Nanobody mutations against a Methylophaga gamma-glutamylcyclotransferase family protein

The target is a gamma-glutamylcyclotransferase family protein from Methylophaga, possibly a single domain of it.

Target sequence: MNNKYLFVYGTLMHNSEHPMHQVLQAHSEFVCHGRIRAQLYQIHDYPGAVLSNMADDEVHGEVYRLATPSVLAQLDDFEECSAAFPEPREYRRQTVEVTVSGGKSISAWAYIYNHPVDPNKRIVNGRFQLKSWQ

Starting nanobody, numbered sequentially along the chain: QVQLVESGGGLVQAGGSLRLSCVVSGSIPSKYVMGWYRQAPGKQRELVAAILSTGTQFYVDSVKGRFTISKDNAKKTVYLQMNSLKPEDTADYFCNLVNRYTTEGSVWGQGTQVTVSS

All structures and binding effects described here are predicted by computation, and none has been measured.

Candidate 1 is Arg100→Asn, in the binder's CDR3. The arginine forms a salt bridge with target Glu80, rests against Phe78, and hydrogen-bonds to His18 and the backbone of Phe78 and Glu79. The mutation is predicted to be harmful. Asparagine keeps only the Phe78 contact, probably because it has neither the reach nor the charge to engage the acidic patch. The starting nanobody remains the parent sequence.

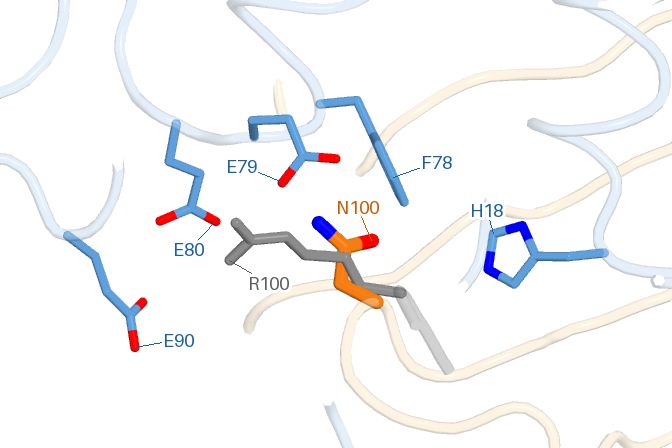
Arg100→Asn, with the old side chain gray, the new one orange, and target His18, Phe78, Glu79, Glu80 and Glu90 blue. Here and below, any dashes link polar atoms that lie close in one sampled model; the text follows the consensus of the predictions, so the two can differ.

Candidate 2 is Thr54→Ile/Glu104→Ile. In CDR2, Thr54 lies against target Phe85, while Glu104 in CDR3 only grazes target Lys131. The modelled interface improves, and both mutations enter the parent sequence. Ile54 touches target Asp77 as well as Phe85, and Ile104 brushes target Ser132. Binder Val33, Thr56 and Tyr59 gain contacts with target Phe78, Gln74 and His27, respectively. More nonpolar surface beside Phe85 may help, but neither mutation can be credited alone.

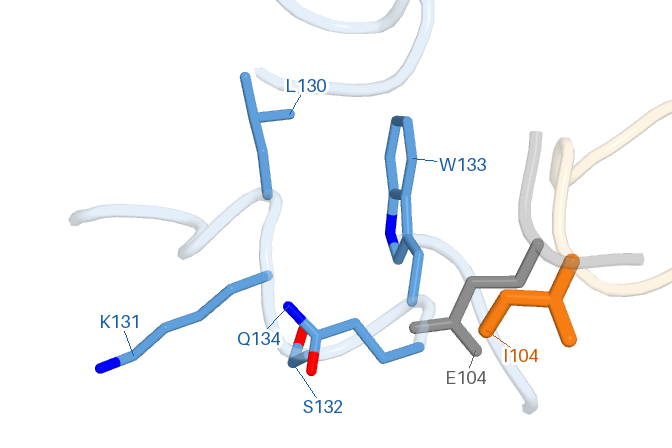
Glu104→Ile beside target residues Leu130 through Gln134.

Candidate 3 is Val33→Asp/Thr103→Tyr. Val33 in CDR1 nestles among target His18, Pro19, Met20 and Phe78, and Thr103 in CDR3 also touches His18. The calculation strongly disfavors the pair. The binder shifts on the target, Asp33 has no stable partner, and Tyr103 only skims target Asp45. Placing a carboxylate against a largely nonpolar patch is a plausible cause, although the bulkier tyrosine may contribute.

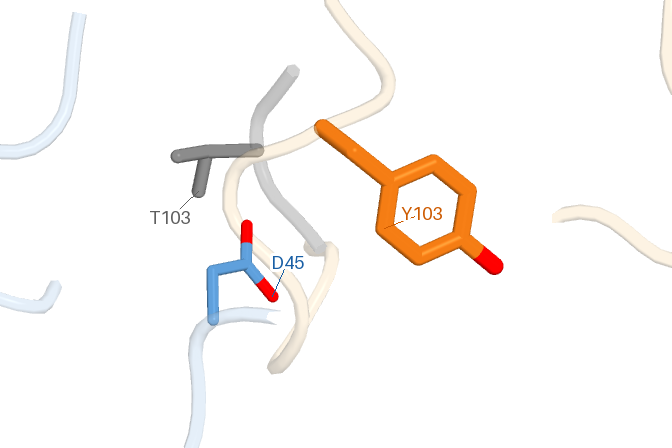
Thr103→Tyr near target Asp45, with the old binder overlaid on the new pose.

Candidate 4, Val33→Phe/Arg100→Tyr, replaces both the valine beside target Pro19 and Met20 and the arginine, which in this parent sequence pairs with target Glu80 and Glu90. The combination is expected to reduce affinity greatly. No reliable binding orientation emerges, so new contacts cannot be assigned. The aromatic rings may crowd the interface just as the positive charge is lost, but their effects cannot be separated.

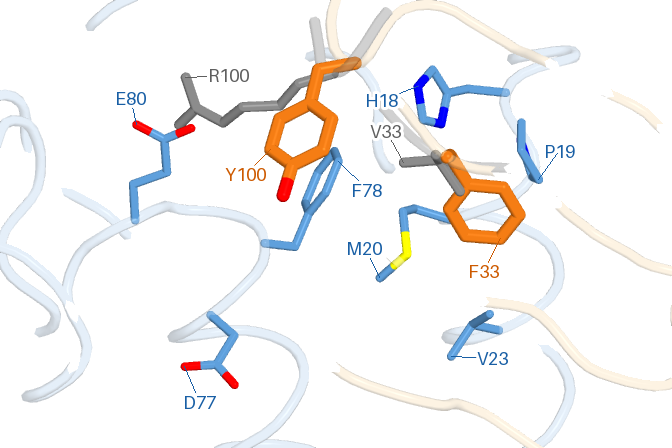
Val33→Phe/Arg100→Tyr with target residues including His18, Pro19, Met20, Phe78 and Glu80.

Candidate 5 is Arg100→Ser, at the CDR3 position that links target His18 and Phe78 with the nearby glutamates. The modelled interface deteriorates. Serine retains just the backbone hydrogen bond to His18, an interaction that needs no particular side chain. Its small, neutral hydroxyl apparently cannot substitute for the arginine's salt bridges and packing.

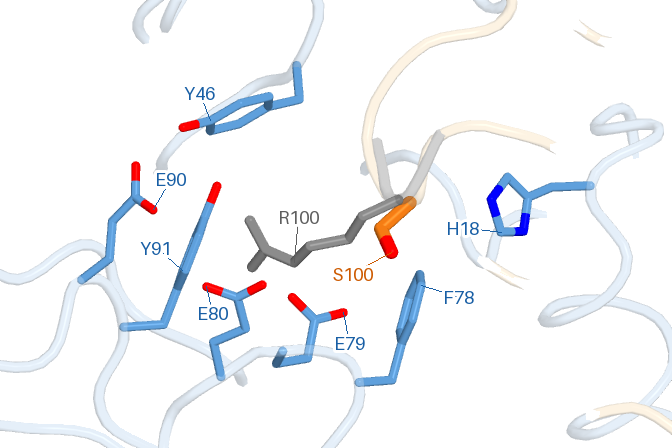
Arg100→Ser with target residues including His18, Phe78, Glu80 and Glu90.

Candidate 6 is Val98→Gly. This CDR3 valine sits against target His18 and Pro19. The mutation is predicted to be very harmful. Glycine makes no lasting contact, and binder Arg100 loses its backbone hydrogen bond to His18, though it now touches target Glu79. The valine likely fills space against the target loop and also steadies CDR3, which glycine would make more flexible.

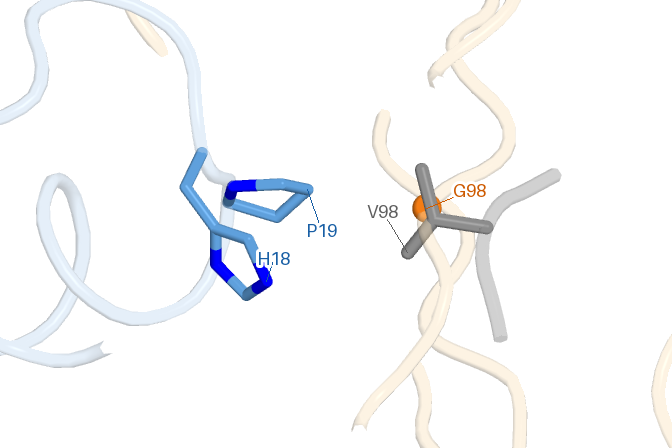
Val98→Gly opposite target His18 and Pro19.

Candidate 7 is Lys31→Arg, in CDR1, where the lysine lies against target Glu80 and forms a salt bridge with it. The exchange is predicted to be harmless but brings no gain, so the parent sequence keeps lysine. Arginine makes the same contacts, suggesting that either long, positive side chain serves here.

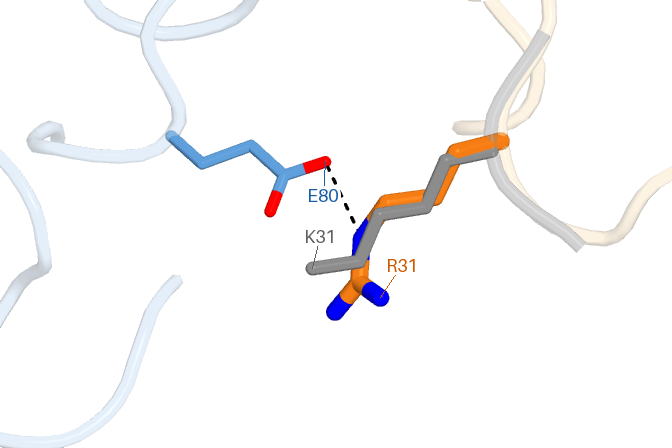
Lys31→Arg next to target Glu80.

Candidate 8 is Leu52→His/Tyr101→Arg. Leu52 in CDR2 contacts target Asp77 and Phe78; Tyr101 in CDR3 leans on target Tyr46 and makes a backbone hydrogen bond to Thr11. The modelled interface deteriorates sharply. Arg101 keeps the tyrosine's contacts, reaches target Tyr91 and adds salt bridges to Glu79 and Glu90. However, His52 touches only Phe78, and neighboring CDR2 residues lose contacts with target Gln74 and His27. The more polar histidine may unsettle CDR2 enough to outweigh the new charge pairs, though neither mutation is tested alone.

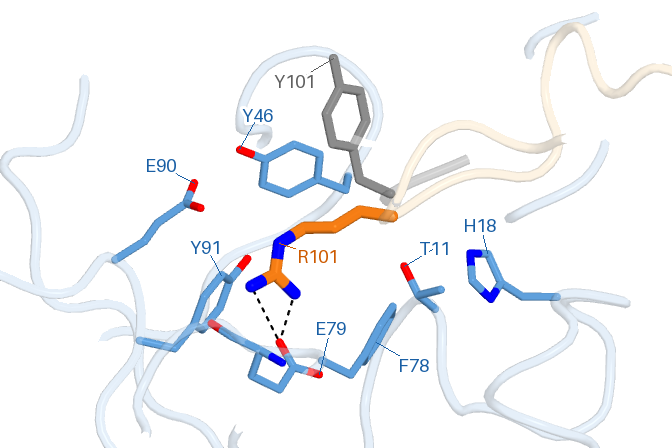
Tyr101→Arg with target residues including Thr11, Tyr46, Glu79, Glu90 and Tyr91.

Candidate 9 is Thr102→Ser, at a CDR3 residue that touches target Asp45. Predicted affinity is essentially unchanged, and threonine stays. Serine preserves the contact and adds a hydrogen bond to Asp45. That bond may bring little net benefit because water can satisfy the same polar groups.

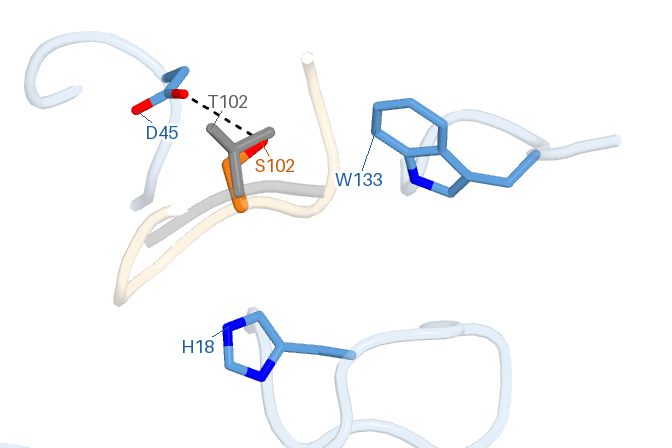
Thr102→Ser with target His18, Asp45 and Trp133.

Candidate 10 is Arg100→Leu, replacing the side chain that runs along target Phe78 and pairs with Glu80 and Glu90. It is disfavored by the calculation. Leucine preserves the His18 backbone bond and the packing against Phe78 and Glu80, and binder Tyr101 gains a hydrogen bond to the Phe78 backbone. The arginine's salt bridges and its bonds to the Phe78 and Glu79 backbone disappear, which suggests that packing alone is insufficient here.

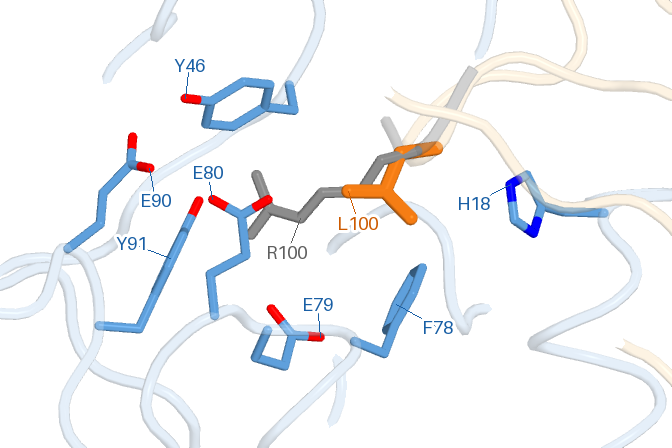
Arg100→Leu among target residues including His18, Phe78, Glu79, Glu80 and Glu90.

Candidate 11 is Phe58→Ile. The CDR2 ring covers target Met20, Val23 and Gln74. This mutation is expected to reduce affinity. Isoleucine reaches the same residues, but binder Thr56 and Gln57 lose their contacts with Gln74, and binder Tyr59 loses its backbone bond to target His27. The broad ring may hold this stretch of CDR2 in place better than a smaller side chain can.

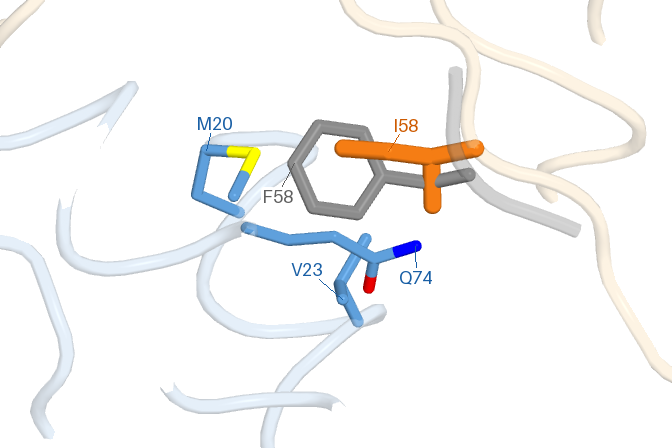
Phe58→Ile against target Met20, Val23 and Gln74.

Candidate 12 is Tyr59→Pro, at a CDR2 residue whose contact is a backbone hydrogen bond to target His27. The mutation is predicted to be helpful and joins the parent sequence. Proline makes only glancing contact with His27 in this model, so the contacts do not explain the gain. One possibility is that its ring restricts the backbone to a shape suited to binding.

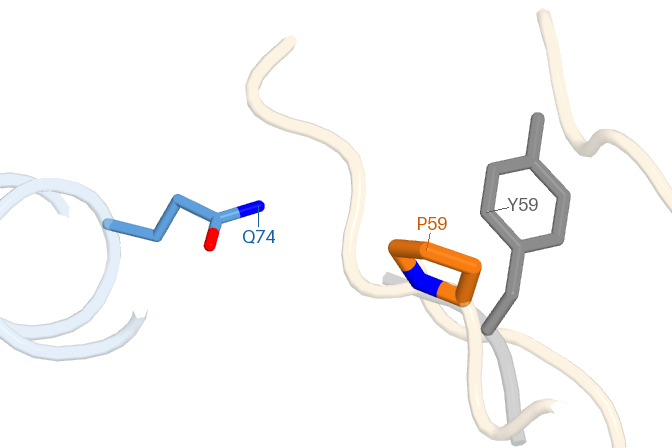
Tyr59→Pro, shown with target Gln74.

Candidate 13 is Arg100→Gly. In the updated parent sequence, the arginine hydrogen-bonds to target His18 and Phe78, lies against Phe78 and forms a salt bridge with Glu80. The calculation disfavors the change. Glycine keeps only the backbone bond to His18, while neighboring binder Asn99 loses its own. The missing charge and packing are again the likely cause, perhaps together with a looser loop.

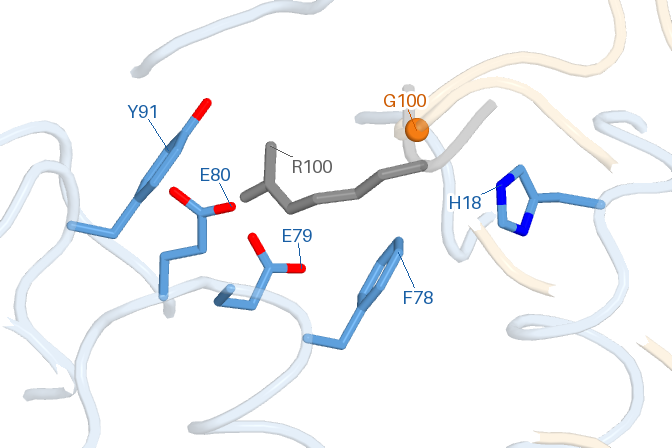
Arg100→Gly with target His18, Phe78, Glu79, Glu80 and Tyr91.

Candidate 14 is Phe58→Asn, at the CDR2 position facing target Met20, Val23 and Gln74. The modelled interface deteriorates. Asparagine still touches these residues and binder Leu52 reaches Met20, but binder Gln57 loses its backbone bond to Gln74. Since nonpolar isoleucine loses that bond too, the size and shape of the ring probably matter beyond hydrophobicity alone.

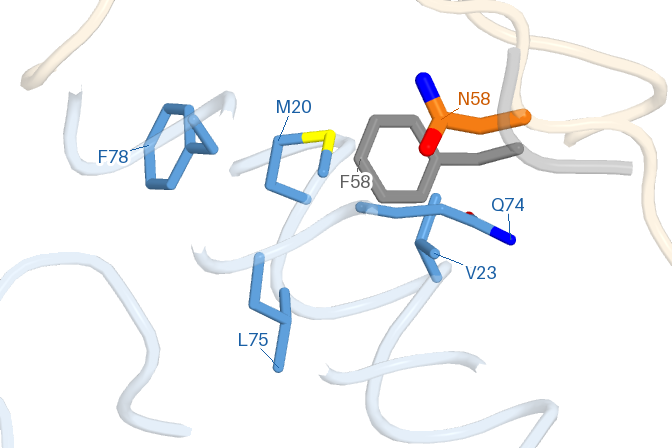
Phe58→Asn with target Met20, Val23, Gln74, Leu75 and Phe78.

Candidate 15 is Leu52→Ile, where the CDR2 leucine rests on target Asp77 and Phe78. The calculation is indifferent to the swap, and leucine is retained. Isoleucine maintains both contacts, so this site seems to accept different branching when size and nonpolar character are conserved.

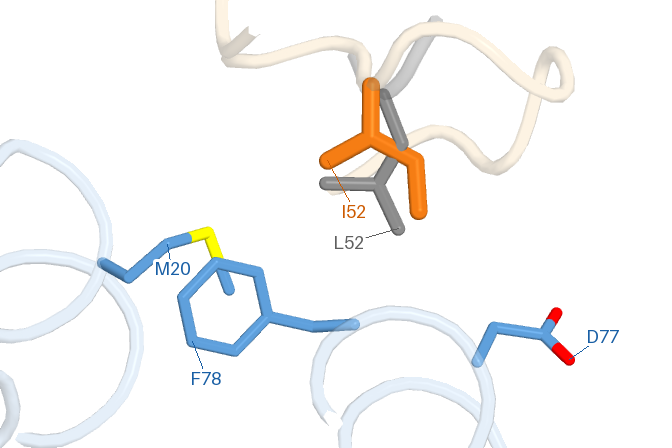
Leu52→Ile beside target Met20, Asp77 and Phe78.

Candidate 16 is Tyr101→Lys. The CDR3 tyrosine contacts target Tyr46 and has a backbone hydrogen bond to Thr11. The mutation is expected to enhance affinity and is carried into the parent sequence. Lysine keeps both interactions, extends along target Phe78 and Tyr91, and forms a salt bridge with Glu79; binder Ile104 also meets target Asp45. Lysine's hydrocarbon stem likely suits the aromatic surroundings while its amine reaches the acid. Arginine reaches Glu79 too in candidate 8, which points toward His52 as the problem there without proving it.

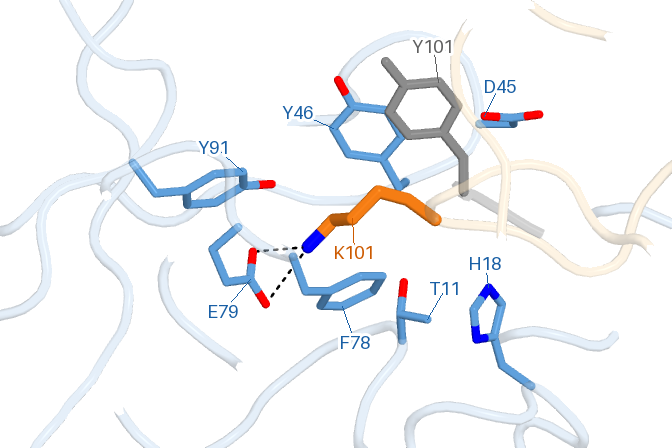
Tyr101→Lys among target residues including Thr11, Tyr46, Phe78, Glu79 and Tyr91.

Candidate 17 is Leu52→Lys, at the CDR2 contact with target Asp77 and Phe78. It is predicted to be very harmful and is not kept. Lysine forms salt bridges with target Asp77 and Glu80 and bonds to the Asp77 backbone, but leaves Phe78. Binder Lys31, Val33 and Ile54 also lose packing against target Glu80, Met20 and Asp77, respectively. The new charge pairs apparently cannot repay the loss of a close nonpolar fit.

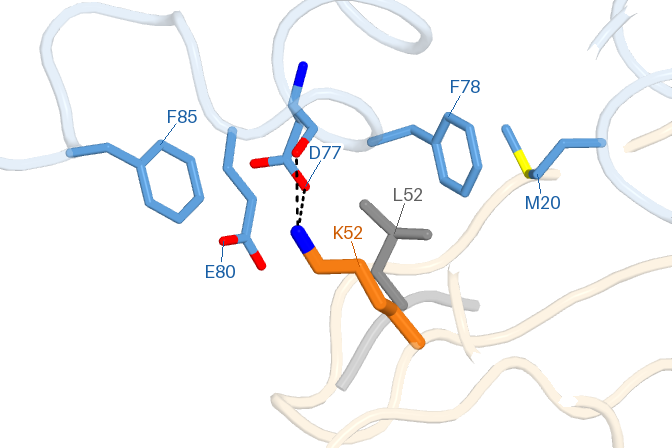
Leu52→Lys with target Met20, Asp77, Phe78, Glu80 and Phe85.

The best design overall is candidate 16, which carries Thr54→Ile/Tyr59→Pro/Tyr101→Lys/Glu104→Ile. The calculation strongly favors it over the starting nanobody, and its interface is predicted with confidence. In this model, Pro59 makes a backbone hydrogen bond to target His27, and Ile104 lies against target Asp45 and Trp133.

Final sequence: QVQLVESGGGLVQAGGSLRLSCVVSGSIPSKYVMGWYRQAPGKQRELVAAILSIGTQFPVDSVKGRFTISKDNAKKTVYLQMNSLKPEDTADYFCNLVNRKTTIGSVWGQGTQVTVSS

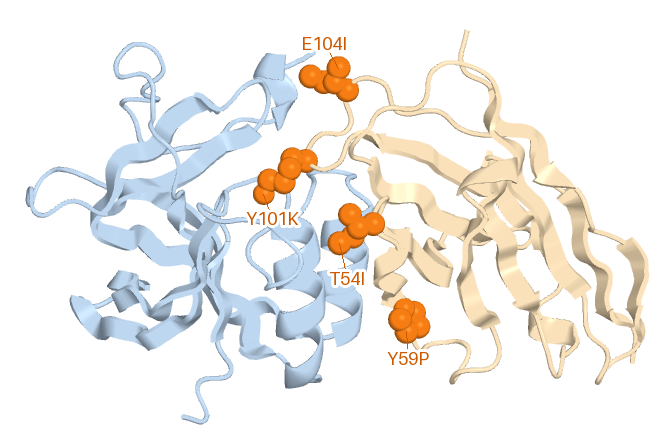
The final complex, with the target pale blue, the binder pale orange, and side chains that differ from the start as orange spheres.

Against this target, the predictions favor long, positive side chains facing its Glu79, Glu80 and Glu90. On the binder, that means arginine at 100, where every replacement tried is disfavored, lysine at 101, and lysine or arginine at 31. They also favor nonpolar packing close by: binder Val98, and probably Val33, against target His18 and Pro19; leucine or isoleucine at 52 against target Phe78; and phenylalanine at 58 over target Met20, Val23 and Gln74. Proline at binder position 59 is favored, as are the isoleucines at 54 and 104 taken together, while 102 accepts threonine or serine.

The predictions argue against removing the side chain at binder position 98, shrinking the ring at 58, or putting lysine at 52, even though it gains salt bridges. Aspartate or phenylalanine at 33, histidine at 52 and tyrosine at 103 are also suspect, though each appears only alongside another mutation. Added charge is favored where it preserves the surrounding packing.